# Designing an antibody Fv against a HEPN domain-containing protein

The target, a HEPN domain-containing protein from Bacteroidales, presents a chemically mixed site. Its helices and an adjoining loop place acidic and basic side chains among aromatic and aliphatic ones, so a binder must cover nonpolar surface without leaving buried polar groups unpaired.

Target sequence: MNDELRKEIIQYRMESAEALLKEIDSHINNGFYNTAVNRMYYACFYSVSALLLHHLVDGVKTHEGVRQMFGKHFVTTGLLPKDFGKFYTILFARRSAADYEDFLNYDEQSVRELQPKTEAFIKAVHNLINK

Starting Fv: VH: QVQLQQSGPRLVRPSQTLSLTCAISGDDMDLFGILYSWIRQSPSRGLEWLGRTDLYNPGMNKYAVSVESRITVNPDTSRNQFTLQLNSVTPEDTALYYCARSSSNEDLKGALDYWGQGTLVTVSS VL: QSALTQPASVSGSPGQSITISCTGTSSDVGRGSYIHWYQQHPDKAPKVLLYEASKRPSGVSSRFSGSKSGNTASLTISGLQAEDQADYHCQSGGIRAGWVFGGGTKLTVL

Predicted structure:
């Protein structure tokens, strides 16, 4: 991958994360709680996938691969807190449940408790990309 | 193996909306960076890329400037399909319409590696 | 949007090498642009032949090669065979930009 393509992909992924983050209030206000949680996962996913590419972690093609490489390169190394690894894993699992309609019990309070954690996660990841 | 199956009407009247559907089978939903496109082909214009969407990963669609005021591409993740809506059609929109998938290799973004069978759409009164 | 320019037709004899050009501007073919090539047989959908100007997907013969210099990408077919008779299209675009096809080139094998 040439450097110009790599930078373009990183920027696209960071912008995608920010766009999804900005939509979460609308989903919650309209009562779309499963969608809100799903979009929190994808916002974190895009930010982590940009981080991995910024650090030249190549060959990651799947959501499971992103989760594993995030843990390996940024969580177990101490570059990010263990709580972010746990949070990402929780959202990863809840993404799958929401996709298969297994969880119908999200309420506004529980979703709004996740939102600031999602914001903090993405902020921390983007700070690592920009430093 | 990935297959794209197209469906939709073959005749549309001027000023109406052209709607086509592309159903996907055999794709790995855990992959990311996979984009699905609509392309059309006519003798006078050759191949024209119209727009793209990410079916399984929320994101921003992109459309060709020539049709961006009239086009919508809608993903339907639960049915593994995506649709083309092209509003206010004229006889100049008569073409062979394809859906296609961008390559899943990390360096192949923009390369269209799987194509549907094509749907000839005629716009005529 | 600027079109990519290809010759309308080229021809060659079996065993020869031929080259098809795809010319645009510095912003669509030049530095930092992505060029892909497609082969299309009659009544069939296009098939990706080369990506990123010169890379071959699995299953594409090494007789097909590509290069890019300045604002021109080139597809070369060596050891020309009857089955190579088809239309060939180049495409330019990127992750954030829209995509553009060339006008296409009809290859005739004599």
């Amino acid at each position: 991958m040439n450097d110009e393509l790599r930078k373009e992909i990183i920027q696209y992924r960071m912008e995608s994360a920010e766009a999804l983050l900005k939509e979460i209030d609308s989903h919650i206000n309209n009562g779309f709680y499963n969608t809100a949680v799903n979009r929190m996962y994808y916002a974190c996913f895009y930010s982590v996938s940009a981080l991995l590419l910024h650090h030249l972690v190549d060959g990651v093609k799947t959501h499971e691969g992103v989760r594993q490489m995030f843990g390996k390169h940024f969580v177990t190394t101490g570059l990010l807190p263990k709580d972010f690894g746990k949070f990402y894993t929780i959202l990863f699992a809840r993404r799958s449940a929401a996709d298969y309609e297994d969880f119908l019990n999200y309420d506004e309070q529980s979703v709004r408790e996740l939102q600031p954690k999602t914001e903090a996660f993405i902020k921390a990841v983007h700070n690592l990309i920009n430093k | 193996q990935v297959q794209l199956q197209q469906s939709g009407p073959r005749l549309v009247r001027p000023s109406q909306t052209l709607s086509l559907t592309c159903a996907i089978s055999g794709d790995d939903m855990d992959l990311f960076g996979i984009l699905y496109s609509w392309i059309r082909q006519s003798p006078s214009r050759g191949l024209e890329w119209l727009g793209r969407t990410d079916l399984y990963n929320p994101g921003m669609n992109k459309y060709a400037v020539s049709v961006e005021s009239r086009i919508t591409v809608n993903p339907d993740t639960s049915r593994n399909q995506f649709t083309l809506q092209l509003n206010s059609v004229t006889p100049e929109d008569t073409a062979l319409y394809y859906c296609a998938r961008s390559s899943s290799n990390e360096d192949l973004k923009g390369a269209l590696d799987y194509w549907g069978q094509g749907t000839l759409v005629t716009v005529s009164s | 949007q600027s079109a990519l320019t290809q010759p309308a037709s080229v021809s060659g004899s079996p065993g020869q090498s031929i080259t098809i050009s795809c010319t645009g501007t510095s912003s669509d073919v030049g530095r930092g642009s992505y060029i892909h090539w497609y082969q299309q047989h009659p009544d069939k959908a296009p098939k990706v032949l080369l990506y990123e100007a010169s890379k071959r997907p699995s299953g594409v013969s090494s007789r097909f090669s590509g290069s890019k210099s300045g604002n021109t990408a080139s597809l070369t077919i060596s050891g020309l065979q009857a089955e190579d008779q088809a239309d060939y299209h180049c495409q330019s675009g990127g992750i954030r930009a829209g995509w553009v096809f060339g006008g296409g080139t009809k290859l005739t094998v004599l």

Numbering is sequential along each chain and follows no antibody scheme. Binder residues carry the prefix VH or VL, and all others belong to the target. Each mutant is compared with the parent, the best design so far. All structures and outcomes are computed predictions, untested by experiment.

## 1. VH N57L

With VH N57L in place, the binder is predicted to fall far short of the parent. The CDR-H2 asparagine rests against Y42 and hydrogen-bonds to H63, whereas leucine lies against S16, L20 and Y46. VH D54 gains a hydrogen bond to Y46, but this apparently cannot offset the loss of the polar amide.

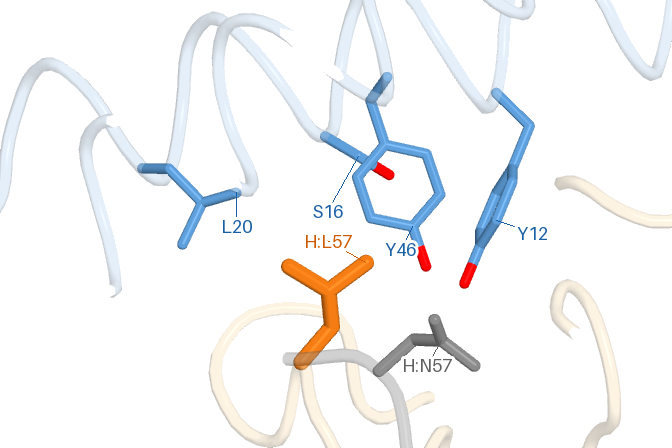
VH N57L near S16, L20 and Y46, with the old binder overlaid on the new pose (old side chain gray, new orange, target blue). In every panel, a dashed line is a polar contact in that particular model; a bond that most other predictions lack is treated as absent in the text.

## 2. VH D54P

Modeled next is VH D54P, which appears to impair binding severely. The CDR-H2 aspartate only grazes Y46, yet the mutant cannot be placed reliably on the target. Proline restricts the backbone and may distort the loop.

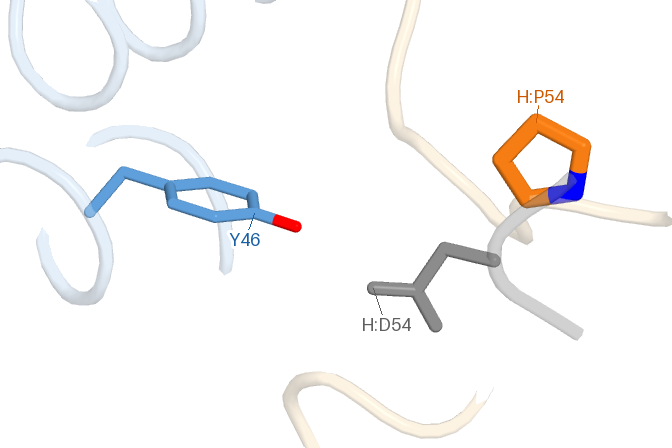
VH D54P beside Y46.

## 3. VH G33E

When VH G33E is applied, binding is expected to strengthen, and this mutant becomes the parent. The CDR-H1 glycine has no stable contact, while glutamate reaches R13 and Y46 and forms a salt bridge with the arginine. In CDR-H2, VH D54 now hydrogen-bonds to Y46, and VH N57 bonds to S16 and touches L20. Pairing the target's positive charge plausibly helps seat both loops.

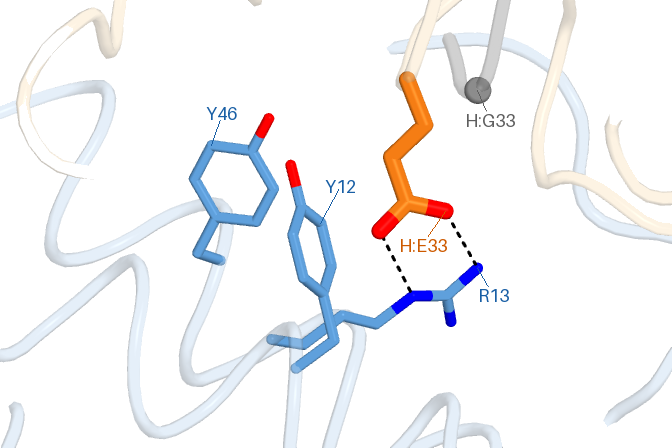
VH G33E with Y12, R13 and Y46.

## 4. VH E33Y

The replacement VH E33Y brings a predicted decline in binding. Tyrosine keeps the contact with Y46 but gives up R13, and VH N57 loses its bond to S16. A neutral ring seems a poor substitute for a carboxylate facing arginine.

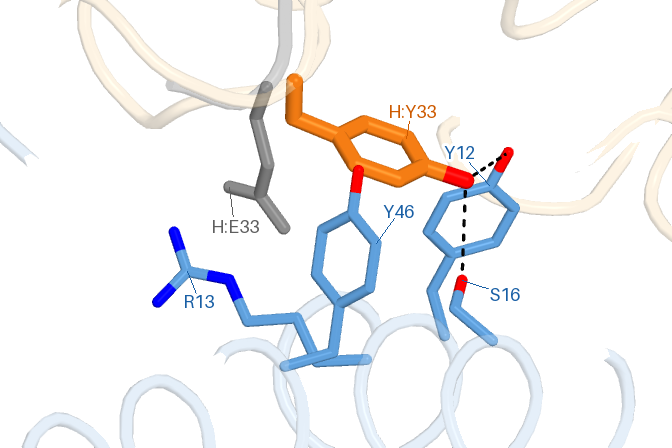
VH E33Y among Y12, R13, S16 and Y46.

## 5. VH L31D/N57F

In predicted binding, the VH L31D/N57F mutant is greatly impaired. In the parent, VH L31 lies against K61 and VH N57 engages S16 and L20, but the mutant has no dependable bound arrangement. The result echoes the earlier hydrophobic replacement of VH N57, although either change could be responsible.

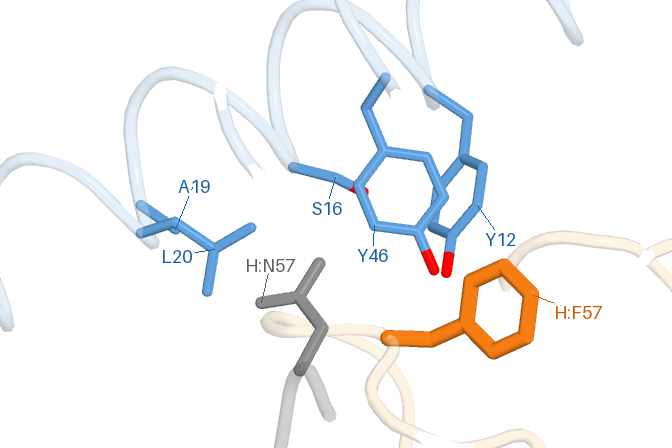
VH N57F with Y12, S16, A19, L20 and Y46.

## 6. VH D30H

Carrying VH D30H, the binder is predicted to roughly match the parent, which is retained. Histidine preserves the backbone-to-backbone hydrogen bond from CDR-H1 to H63. It loses the aspartate's packing against T62 and H63, its bond to the E64 backbone and its salt bridge with R95, which suggests that these add little net benefit.

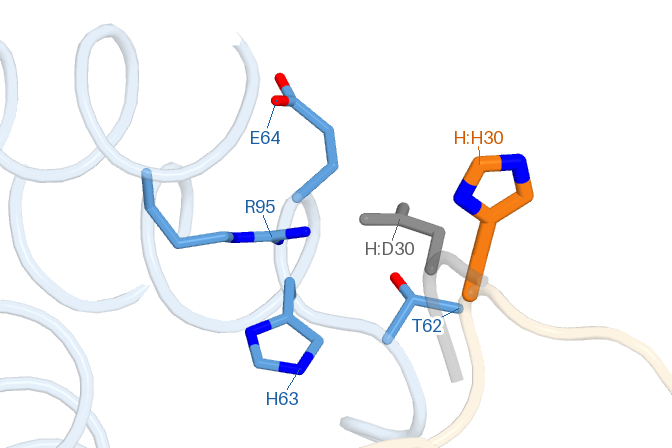
VH D30H near T62, H63, E64 and R95.

## 7. VH F32Y

Modeling VH F32Y leaves binding essentially unaffected, so phenylalanine stays. Both rings nestle among F45, K61, T62, H63 and V66. Tyrosine exchanges packing against V60 and a backbone bond to K61 for a hydrogen bond to the V60 backbone, while VL R31 gains salt bridges with E4 and E8. The pocket seems to accept either aromatic residue.

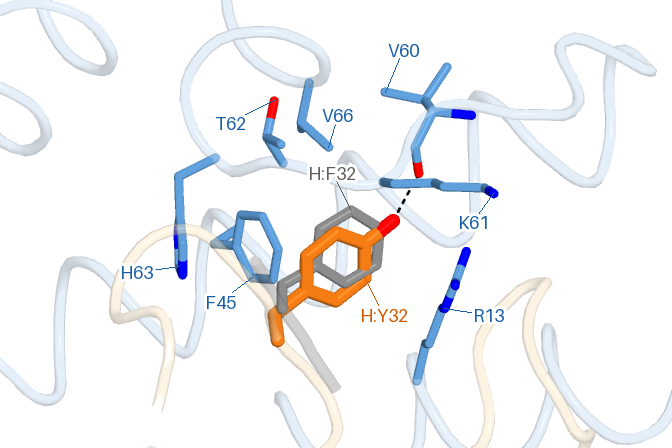
VH F32Y with F45, V60, K61, T62, H63 and V66.

## 8. VH E106L/VL S33P

Once VH E106L/VL S33P is introduced, predicted binding strengthens, and both replacements are carried forward. In CDR-H3, a glutamate that merely brushes M1, L53 and G59 becomes a leucine resting on K61, probably along its aliphatic stem. In CDR-L1, proline meets N2, where serine had no lasting contact.

New hydrogen bonds also join the VH M29 backbone to R95, VH D30 to the H63 backbone, and VH N105 to the V60 backbone. The gain cannot be assigned to either replacement alone.

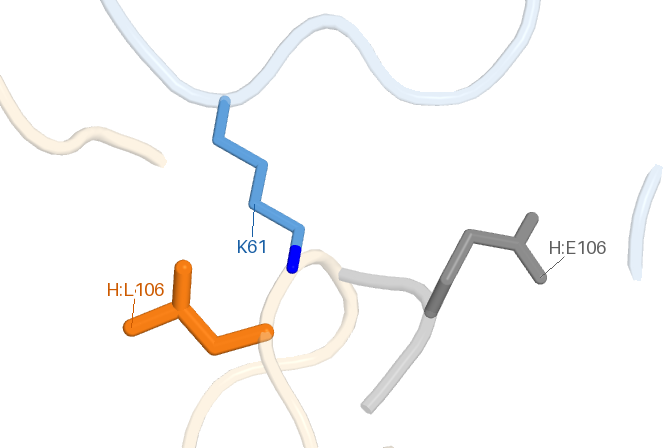
VH E106L beside K61, with the old binder overlaid on the new pose.

## 9. VH N105I

Making the replacement VH N105I lowers predicted binding. Asparagine hydrogen-bonds to R13 and the V60 backbone, while isoleucine lies against I9 and Y12 instead. Contacts of VH E33 with Y12, VH L106 with K61 and VL P33 with N2 also disappear, suggesting that the polar side chain helps position its surroundings.

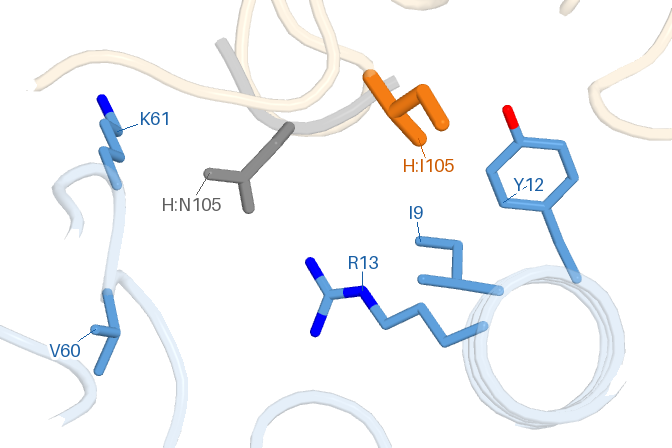
VH N105I with I9, Y12, R13, V60 and K61.

## 10. VH E33D

As for computed binding, the VH E33D mutant is impaired. Aspartate keeps the salt bridge with R13 but loses glutamate's packing against Y12 and R13. VH N105 also loses its hydrogen bonds, and VL P33 leaves N2. Charge alone thus seems insufficient, and glutamate's extra methylene probably supplies useful reach.

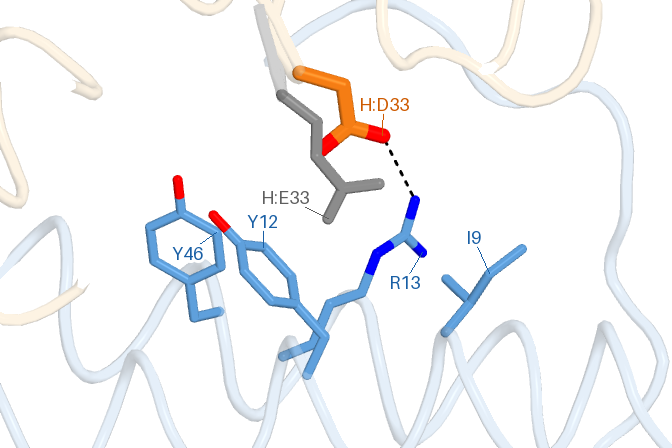
VH E33D near I9, Y12, R13 and Y46.

## 11. VH M29P

With VH M29P in place, the binder is predicted to outbind the parent and succeeds it. Both residues bond to R95 through the backbone. Meanwhile VH L31 leaves K61, VH N57 loses a hydrogen bond to S16, and VH N105 loses one to R13. The contacts do not explain the gain, though proline may stiffen CDR-H1 in a suitable shape.

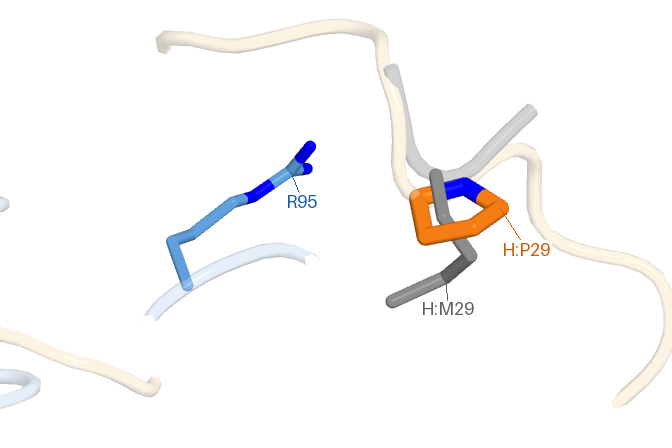
VH M29P beside R95.

## 12. VL R96Y

The replacement modeled here, VL R96Y, appears to impair binding. The CDR-L3 arginine lies along E8, Q11 and Y12 and forms a salt bridge with E15. Tyrosine covers Q11, Y12 and E15 and hydrogen-bonds to E15 and the Q11 backbone. Even so, this acidic helix face seems better served by a positive charge.

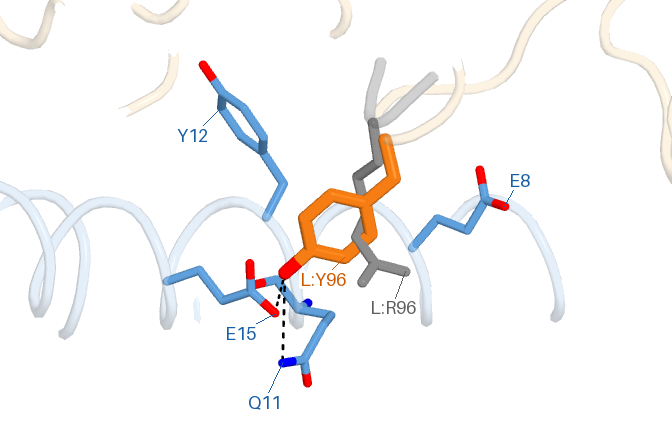
VL R96Y with E8, Q11, Y12 and E15.

## 13. VH L35A/L106E

When VH L35A/L106E is applied, binding is expected to weaken. Alanine removes a marginal contact with Y12, and the restored glutamate only skims K61, against which leucine had packed. VH D30 gains contact with H63. The result fits a preference for VH L106, but the accompanying replacement prevents a firm attribution.

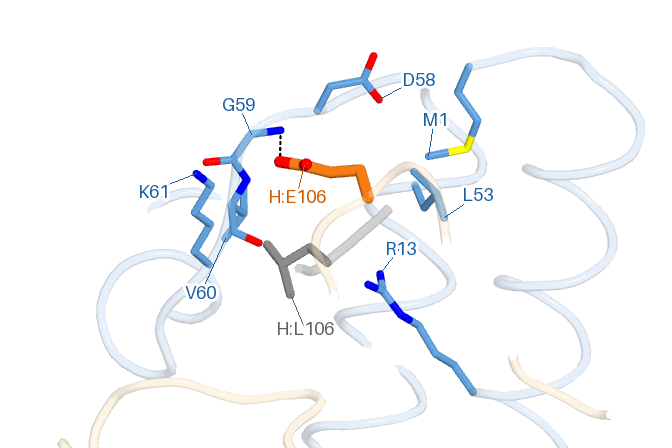
VH L106E with target residues including D58, G59, V60 and K61.

## 14. VH G59A

The change VH G59A makes no appreciable difference to predicted binding and is not kept. Like glycine, alanine sits at the fringe of A19 and E23. Neighboring changes may cancel out: VH L31 regains K61, for example, while VH Y56 loses its backbone bond to R39 and VH M60 leaves A19.

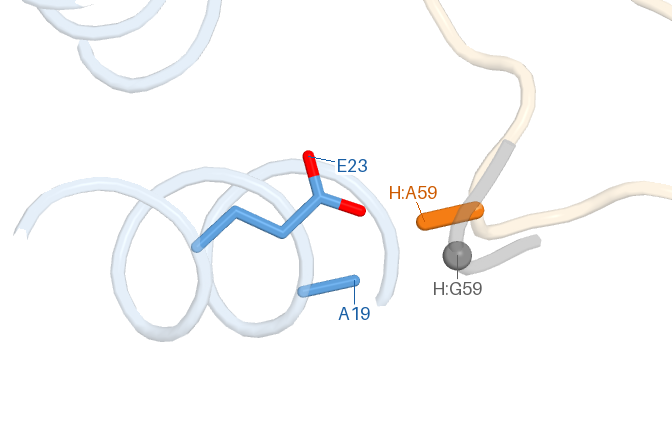
VH G59A near A19 and E23.

## 15. VH G59S

In predicted binding, the VH G59S mutant is about unchanged, and the parent stands. Serine adds a hydrogen bond to E23, but VH Y56 again loses its bond to R39 and VH N57 leaves L20, among other shifts. A peripheral hydrogen bond may gain little because it competes with water.

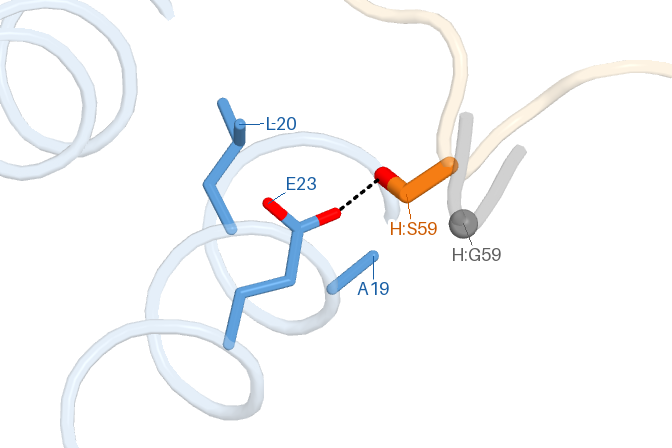
VH G59S with A19, L20 and E23.

## 16. VH L106I

Bearing VH L106I, the binder is expected to perform about as well as the parent, so leucine is retained. Isoleucine makes no persistent target contact, but VH L31 picks up K61. This may compensate, or the contact between VH L106 and K61 may simply matter little.

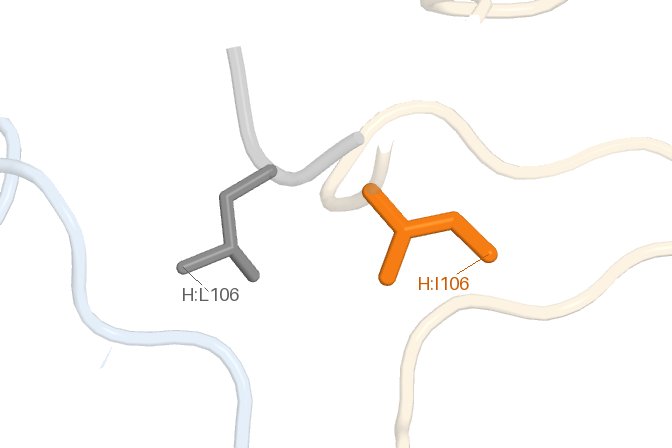
VH L106I with the old binder overlaid on the new pose and no target residue near enough to draw.

## What the predictions favor

The best design combines VH M29P/G33E/E106L with VL S33P. It is predicted to bind far better than the starting Fv, through a confidently modeled interface.

Final Fv: VH: QVQLQQSGPRLVRPSQTLSLTCAISGDDPDLFEILYSWIRQSPSRGLEWLGRTDLYNPGMNKYAVSVESRITVNPDTSRNQFTLQLNSVTPEDTALYYCARSSSNLDLKGALDYWGQGTLVTVSS VL: QSALTQPASVSGSPGQSITISCTGTSSDVGRGPYIHWYQQHPDKAPKVLLYEASKRPSGVSSRFSGSKSGNTASLTISGLQAEDQADYHCQSGGIRAGWVFGGGTKLTVL

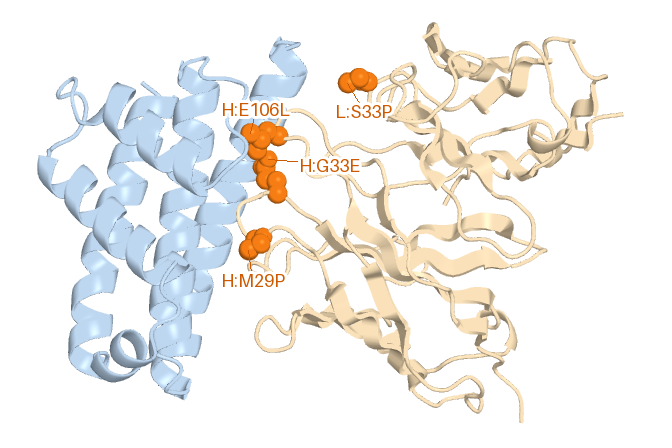
The final complex, with the target pale blue, the binder pale orange and side chains that differ from the start as orange spheres.

In CDR-H1, the predictions favor proline at VH 29, an aromatic ring at VH 32 between F45 and the V60–V66 segment, and glutamate at VH 33 to pair with R13. In CDR-H2, they favor small polar side chains, VH D54 and VH N57, bonding to Y46 and the S16 backbone, with VH Y56 and VH M60 covering adjacent helical surface. CDR-H3 does best with asparagine at VH 105 and, less certainly, leucine or isoleucine at VH 106. VL Y34 and VL I95 cover L5 and Y12, while VL R31 and VL R96 complement E8 and E15.

Histidine at VH 30 and alanine or serine at VH 59 are tolerated without benefit. The predictions disfavor proline at VH 54, hydrophobic replacements for the asparagines at VH 57 and VH 105, a shorter or neutral side chain at VH 33, and exchanging the charge of VL R96 for a neutral ring.